# Nanobody swaps along an acidic edge of a PepSY domain

The surface that the nanobody covered on its target, a PepSY domain-containing protein from Streptomyces, consisted of strands rich in acidic residues, their neighbouring loops and a hydrophobic patch at the end of a helix. All structures and effects described here were predicted by computer and judged at the interface, with nothing measured.

Target sequence: MEAASSAGRAASPAFEIEIDPELDARFGPRPVNAVQAAGIVTDLMPGARVVKVELDEEDDRAVWGVEAVIGSGEAEVDVDAFTGDVLDGVEGAEEDDD

Starting nanobody: QVQLVESGGGSVQPGESLRLSCQASGRDSSFLAMAWYRQAPGKQRELVARIHNKRIKLYGDSAWGRFTISRDNTRNTVYLQMTSLNVEDTAVYYCNGDNGGDVLEPGEDSYWGRGTQVTVSS

At the outset, the binder's CDR2 lay along a target strand, with Lys57 and Tyr59 hydrogen bonded, backbone to backbone, to the target's Glu76 and Glu74. The binder's Arg55 formed salt bridges to Glu58 and Asp78, and its Ile56 rested against Val77 and Val86. From CDR3, Val103 and Leu104 covered the target's Met45.

## K57E

The first mutant, K57E in CDR2, was predicted to bind worse than the starting design, which remained the incumbent, or best so far. Lys57 had paired with the backbone of the target's Glu76, whereas the mutant could not be placed reliably. A negative charge was probably unwelcome beside this acidic strand.

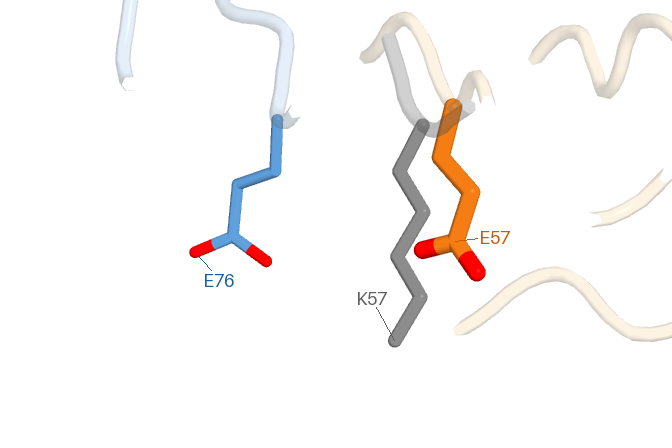
K57E beside the target's Glu76, with the old side chain in gray, the new one in orange and target residues in blue. Each close-up shows one of several predicted models, with close polar atoms joined by dashes; the discussion ignores those that don't recur across predictions.

## I56K

Predicted affinity fell with I56K, and the swap was dropped. Isoleucine had nestled against the target's Val77 and Val86, but with lysine no dependable binding arrangement emerged. These valines offer nothing to compensate a buried charge, which may explain the loss.

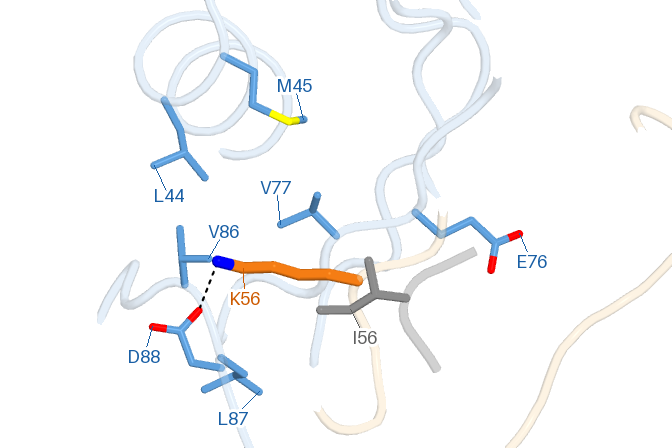
I56K among target residues including Val77, Val86 and Leu87.

## R55N

The CDR2 swap R55N scored above the incumbent and replaced it. Arginine's salt bridges to the target's Glu58 and Asp78 gave way to hydrogen bonds with the backbones of Asp78 and Val86, while the binder's Ile56 gained contact with Leu44 and Leu87. Backbone pairing and neighbouring packing apparently outweighed the lost charge.

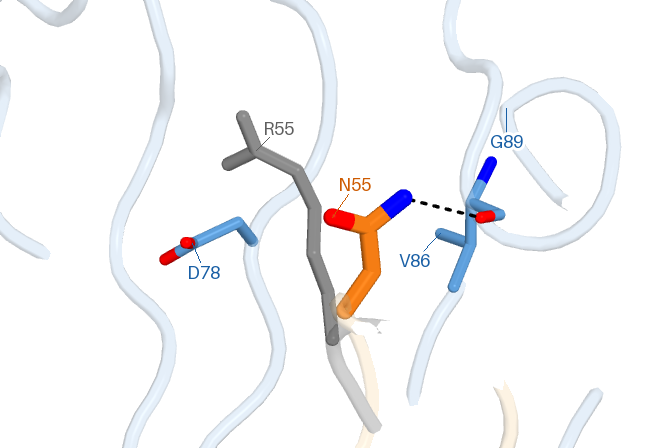
R55N near the target's Asp78, Val86 and Gly89, with the old binder laid onto the new pose.

## N53G

N53G, also in CDR2, was predicted to be beneficial and was carried forward with Asn55. In the incumbent, Asn53 had leaned on the target's Val90; glycine made no lasting contact. The contacts did not explain the gain, although glycine may have let the loop turn more easily.

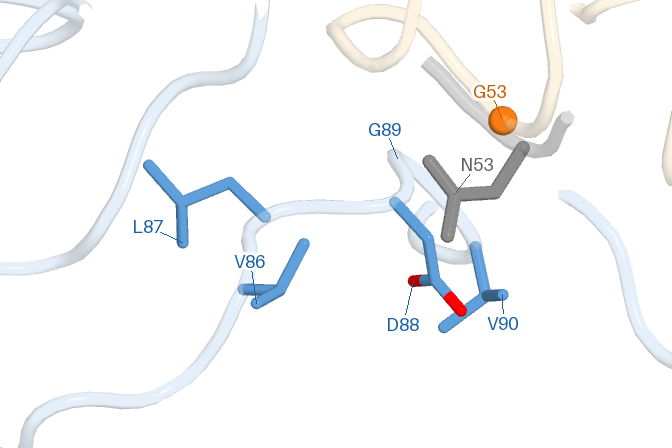
N53G beside the target stretch from Val86 to Val90.

## L32Q, N55F, I56V and Y59E

Combining L32Q in CDR1 with N55F, I56V and Y59E sharply reduced predicted binding, so the incumbent stayed. Leu32 had touched the target's Val90, and the other three had lined its strand and the nearby Val86. The mutant found no convincing placement. Lost hydrophobic packing and an added acid near the target's Glu74 were plausible causes, but could not be separated.

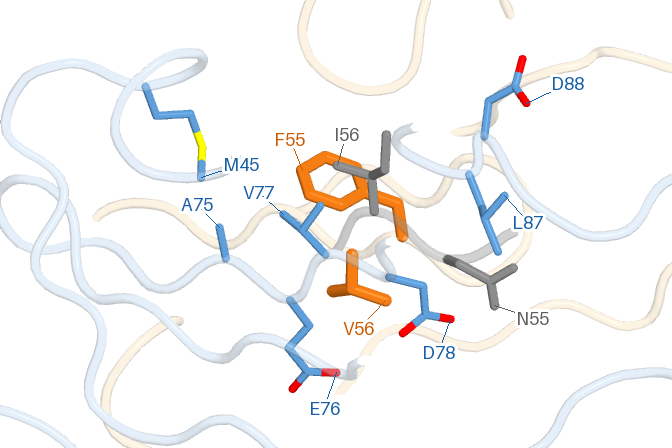
N55F and I56V with target residues including Val77, Asp78 and Leu87.

## D28I, S30N, K54T and N55K

The mutant carrying D28I, S30N, K54T and N55K was predicted to bind better and became the incumbent. Positions 28 and 30, in CDR1, had no stable contact before or after. Where Lys54 had only grazed the target's Asp88, Thr54 paired with its backbone. Lys55 traded asparagine's backbone bond to the target's Asp78 for one to Asp88, lay along Leu87 to Gly89 and restored the salt bridge to Glu58. The binder's Ile56 lost touch with Val77. The new hold on the target's loop seemed the likeliest benefit, though no swap was tested alone.

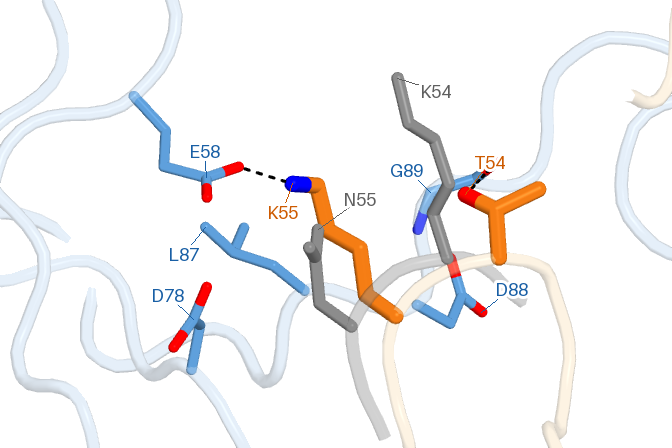
N55K and K54T with the target's Glu58, Asp78 and Leu87 to Gly89.

## N30T, T54I, I56T and L58R

Together, N30T, T54I, I56T and L58R scored far below the incumbent and were discarded. Asn30 had made no regular contact, Thr54 and Ile56 had held the target's loop around Asp88, and Leu58 had skimmed Ile70, Glu74 and Ala75. No trustworthy complex was obtained, so the idea that polar residues at 56 and 58 spoiled the packing remained an inference.

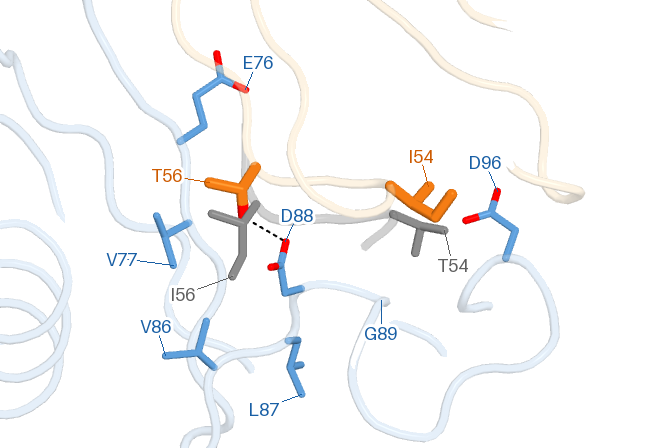
I56T and T54I near target residues including Val77, Val86 and Asp88.

## K55S, Y59K, N99H and L104V

The set K55S, Y59K, N99H and L104V was predicted to be strongly deleterious and was not kept. Asn99 in CDR3 had no steady partner, but the other swaps removed side chains that had met the target's Glu58, Glu76 and Met45, respectively. The mutant's position was uncertain, perhaps because several parts of the interface were disturbed at once.

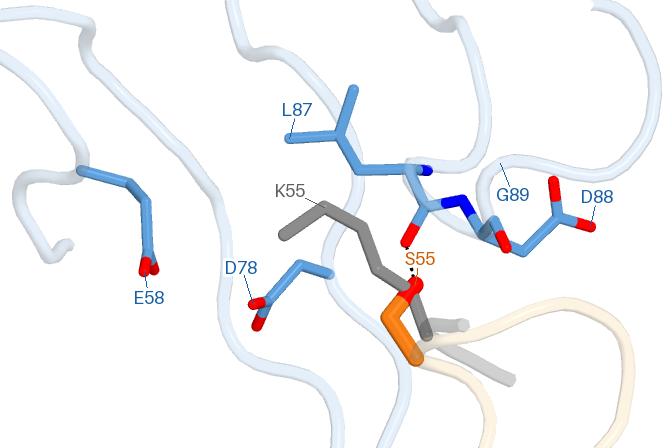
K55S with target residues including Glu58, Leu87 and Asp88.

## L104Y

With L104Y alone, predicted affinity fell steeply, and leucine was retained. This CDR3 residue had sat against the target's Met45 and Ile70. Tyrosine kept Met45 but met Pro46 instead of Ile70, suggesting that a long, flat ring fitted this hydrophobic patch less well than a branched aliphatic chain.

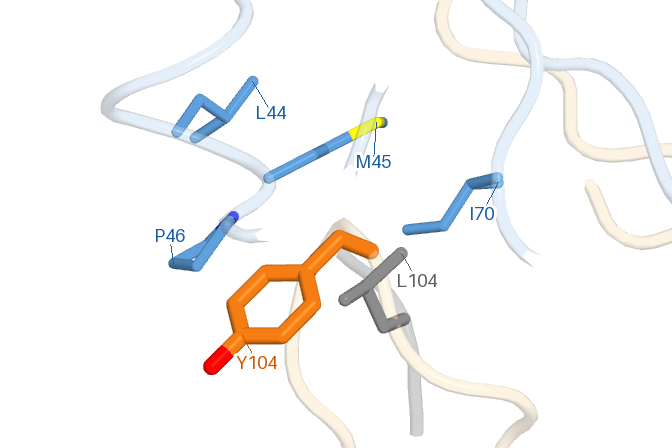
L104Y at the target's Leu44, Met45, Pro46 and Ile70.

## K57G

The K57G mutant was predicted to bind far worse and was set aside. Its backbone bond to the target's Glu76 survived, and the binder's framework residue Trp64 even gained contacts with Glu67 and Glu76, so lost contacts were no explanation. Glycine may have loosened the strand, and, like glutamate earlier, it removed a positive charge beside an acidic surface.

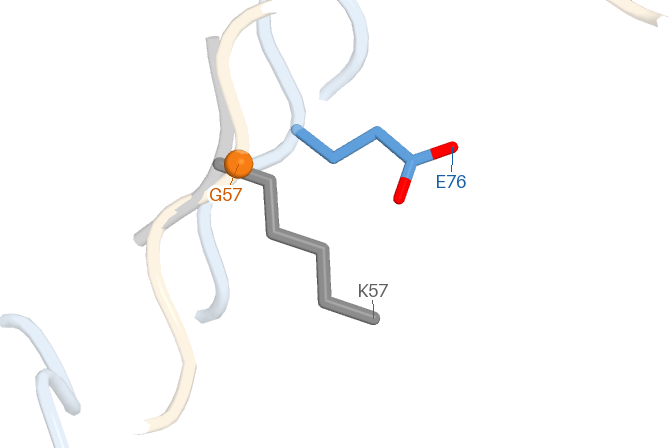
K57G beside the target's Glu76.

## N30Q, F31Y, G53L and L104Q

Predicted binding was greatly reduced by N30Q, F31Y, G53L and L104Q, leaving the incumbent in place. The two CDR1 residues had lacked lasting contacts, Gly53 had brushed the target's Asp88 and Val90, and Leu104 had covered Met45 and Ile70. The mutant could not be positioned with confidence. Crowding at 53 or polarity at 104 could have contributed.

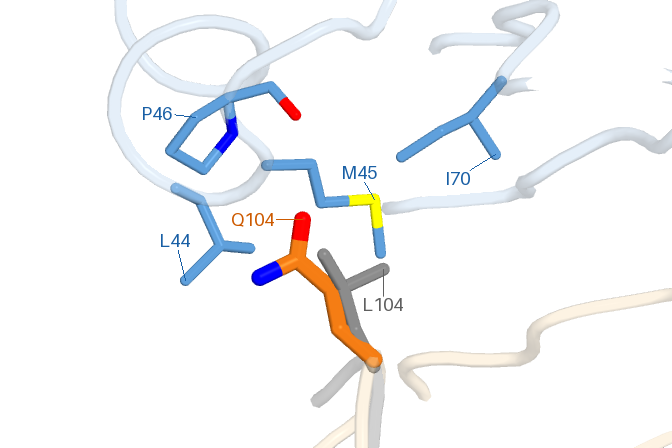
L104Q near the target's Met45 and Ile70, with the mutant laid onto the earlier design's pose.

## F31L, G53P, K57E and Y59R

A mutant with F31L, G53P, K57E and Y59R scored far below the incumbent and went no further. Lys57 and Tyr59 had paired with the target's Glu76 and Glu74; afterwards, no reliable arrangement appeared. K57E had already been unfavourable alone in the starting design, but the other swaps, including a rigid proline at 53, may have added to the damage.

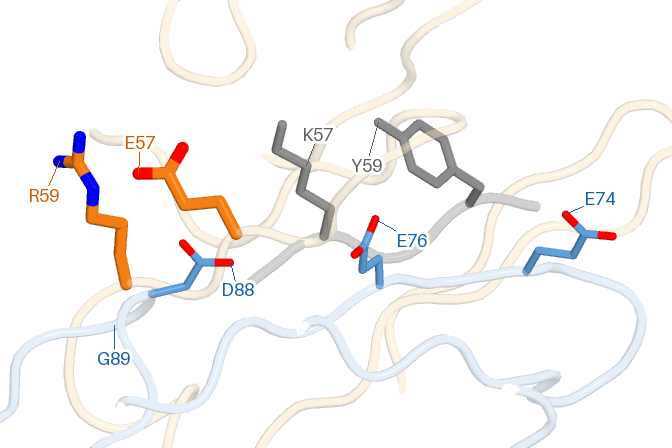
K57E and Y59R with the target's Glu74, Glu76, Asp88 and Gly89.

## N99G

N99G was predicted to be deleterious, so asparagine stayed. Neither residue touched the target consistently, leaving the result unexplained by contacts. One possibility was that glycine made CDR3 more flexible and less ready to present its hydrophobic residues.

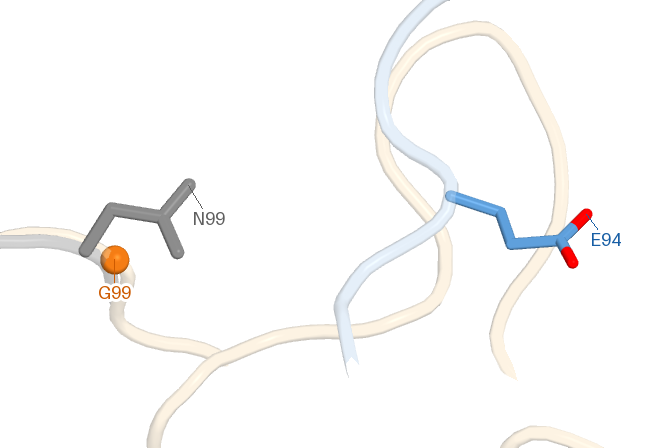
N99G shown with the target's Glu94.

## L58N

The single CDR2 swap L58N brought a large fall in predicted affinity and was rejected. Leucine had made only glancing contact with the target's Ile70, Glu74 and Ala75. Asparagine settled against Ala75, while the binder's Tyr59 lost its packing against Glu76. Leucine may therefore have supported its neighbour as well as shielding a nonpolar spot.

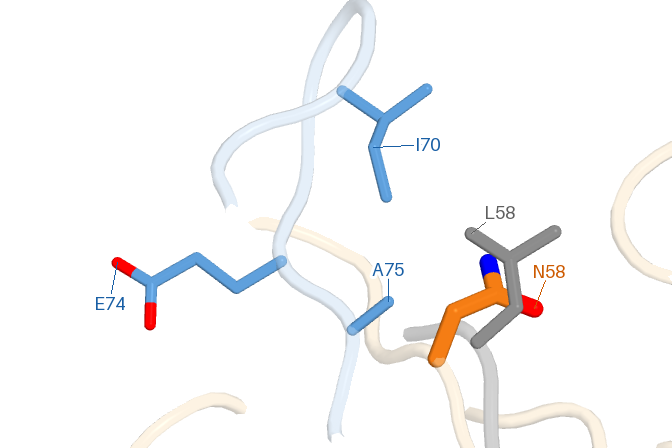
L58N beside the target's Ile70, Glu74 and Ala75.

## G53R, I56T, Y59R and N99Y

With G53R, I56T, Y59R and N99Y, the nanobody was predicted to bind much worse, and the incumbent held. Ile56 had contacted the target's Val86 and Asp88, and Tyr59 had lain across Glu76, but the mutant had no well-defined placement. Whichever swaps were responsible, extra positive charge did not rescue the combination, even against so acidic a target.

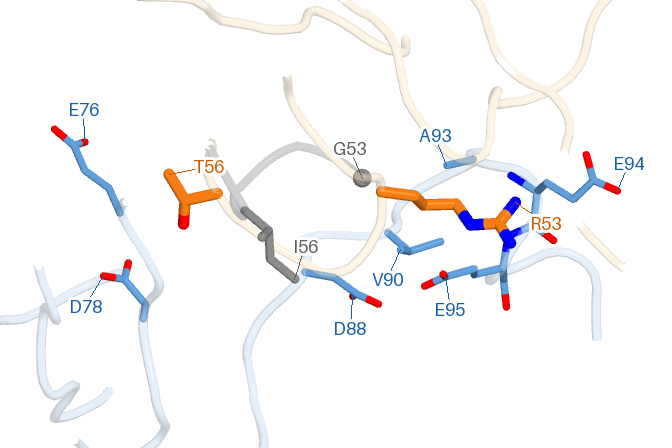
I56T and G53R near the target's Glu76, Asp88 and Val90, with the mutant laid onto the earlier design's pose.

## N30S, H52Y, Y59F and N99H

The combination N30S, H52Y, Y59F and N99H was predicted to be roughly neutral and did not displace the incumbent. Phe59 preserved tyrosine's backbone bond to the target's Glu74 and its packing against Glu76, suggesting that the hydroxyl was dispensable. Tyr52 lightly touched the target's Val90 as well as Asp88, the binder's Leu58 settled onto Ala75, and positions 30 and 99 still lacked steady partners.

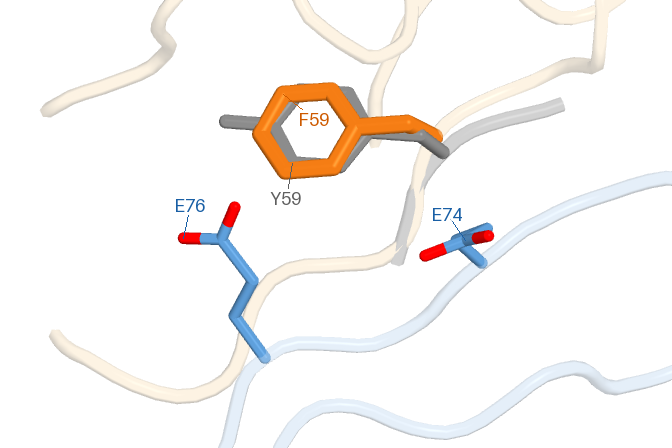
Y59F with the target's Glu74 and Glu76.

## The resulting design: D28I, S30N, N53G, K54T and R55K

The best design overall was: QVQLVESGGGSVQPGESLRLSCQASGRISNFLAMAWYRQAPGKQRELVARIHGTKIKLYGDSAWGRFTISRDNTRNTVYLQMTSLNVEDTAVYYCNGDNGGDVLEPGEDSYWGRGTQVTVSS

It was predicted to bind far better than the starting nanobody, with moderate confidence in the modelled interface.

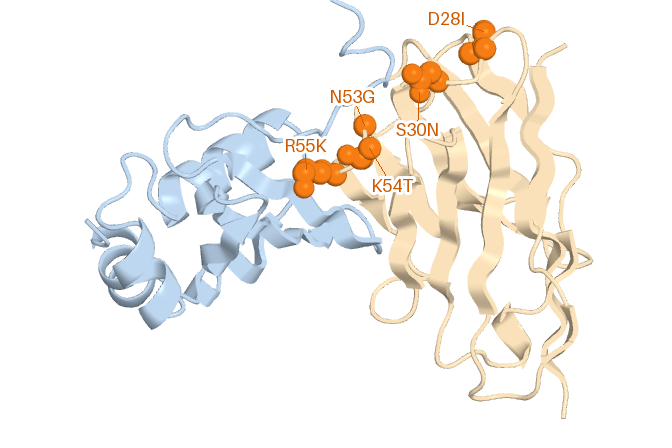
The whole final complex, with the target in pale blue, the binder in pale orange and the side chains that differ from the start as orange spheres.

## What this target wanted from a binder

The predictions favoured a CDR2 whose backbone paired with the target, through positions 54 and 55 at Asp88, 57 at Glu76 and 59 at Glu74. The preferred side chains were lysine at 55 to reach the target's Glu58, isoleucine at 56 against Val86, lysine at 57, leucine at 58 and an aromatic ring at 59, with glycine just before them at 53. In CDR3, they favoured aliphatic Val103 and Leu104 over the target's Leu44, Met45 and Ile70 patch, although Val103 was never varied. Nor were the framework's Asp61 and Trp64, which extended the interface to the target's Ser72, Val69 and Glu74.

The same predictions argued against lysine at 56, an acid at 57, a small polar residue at 58, a bulky ring at 104, and glycine at 57 or 99. On this acidic surface, they favoured positive charge at particular positions, with backbone pairing and hydrophobic packing left intact.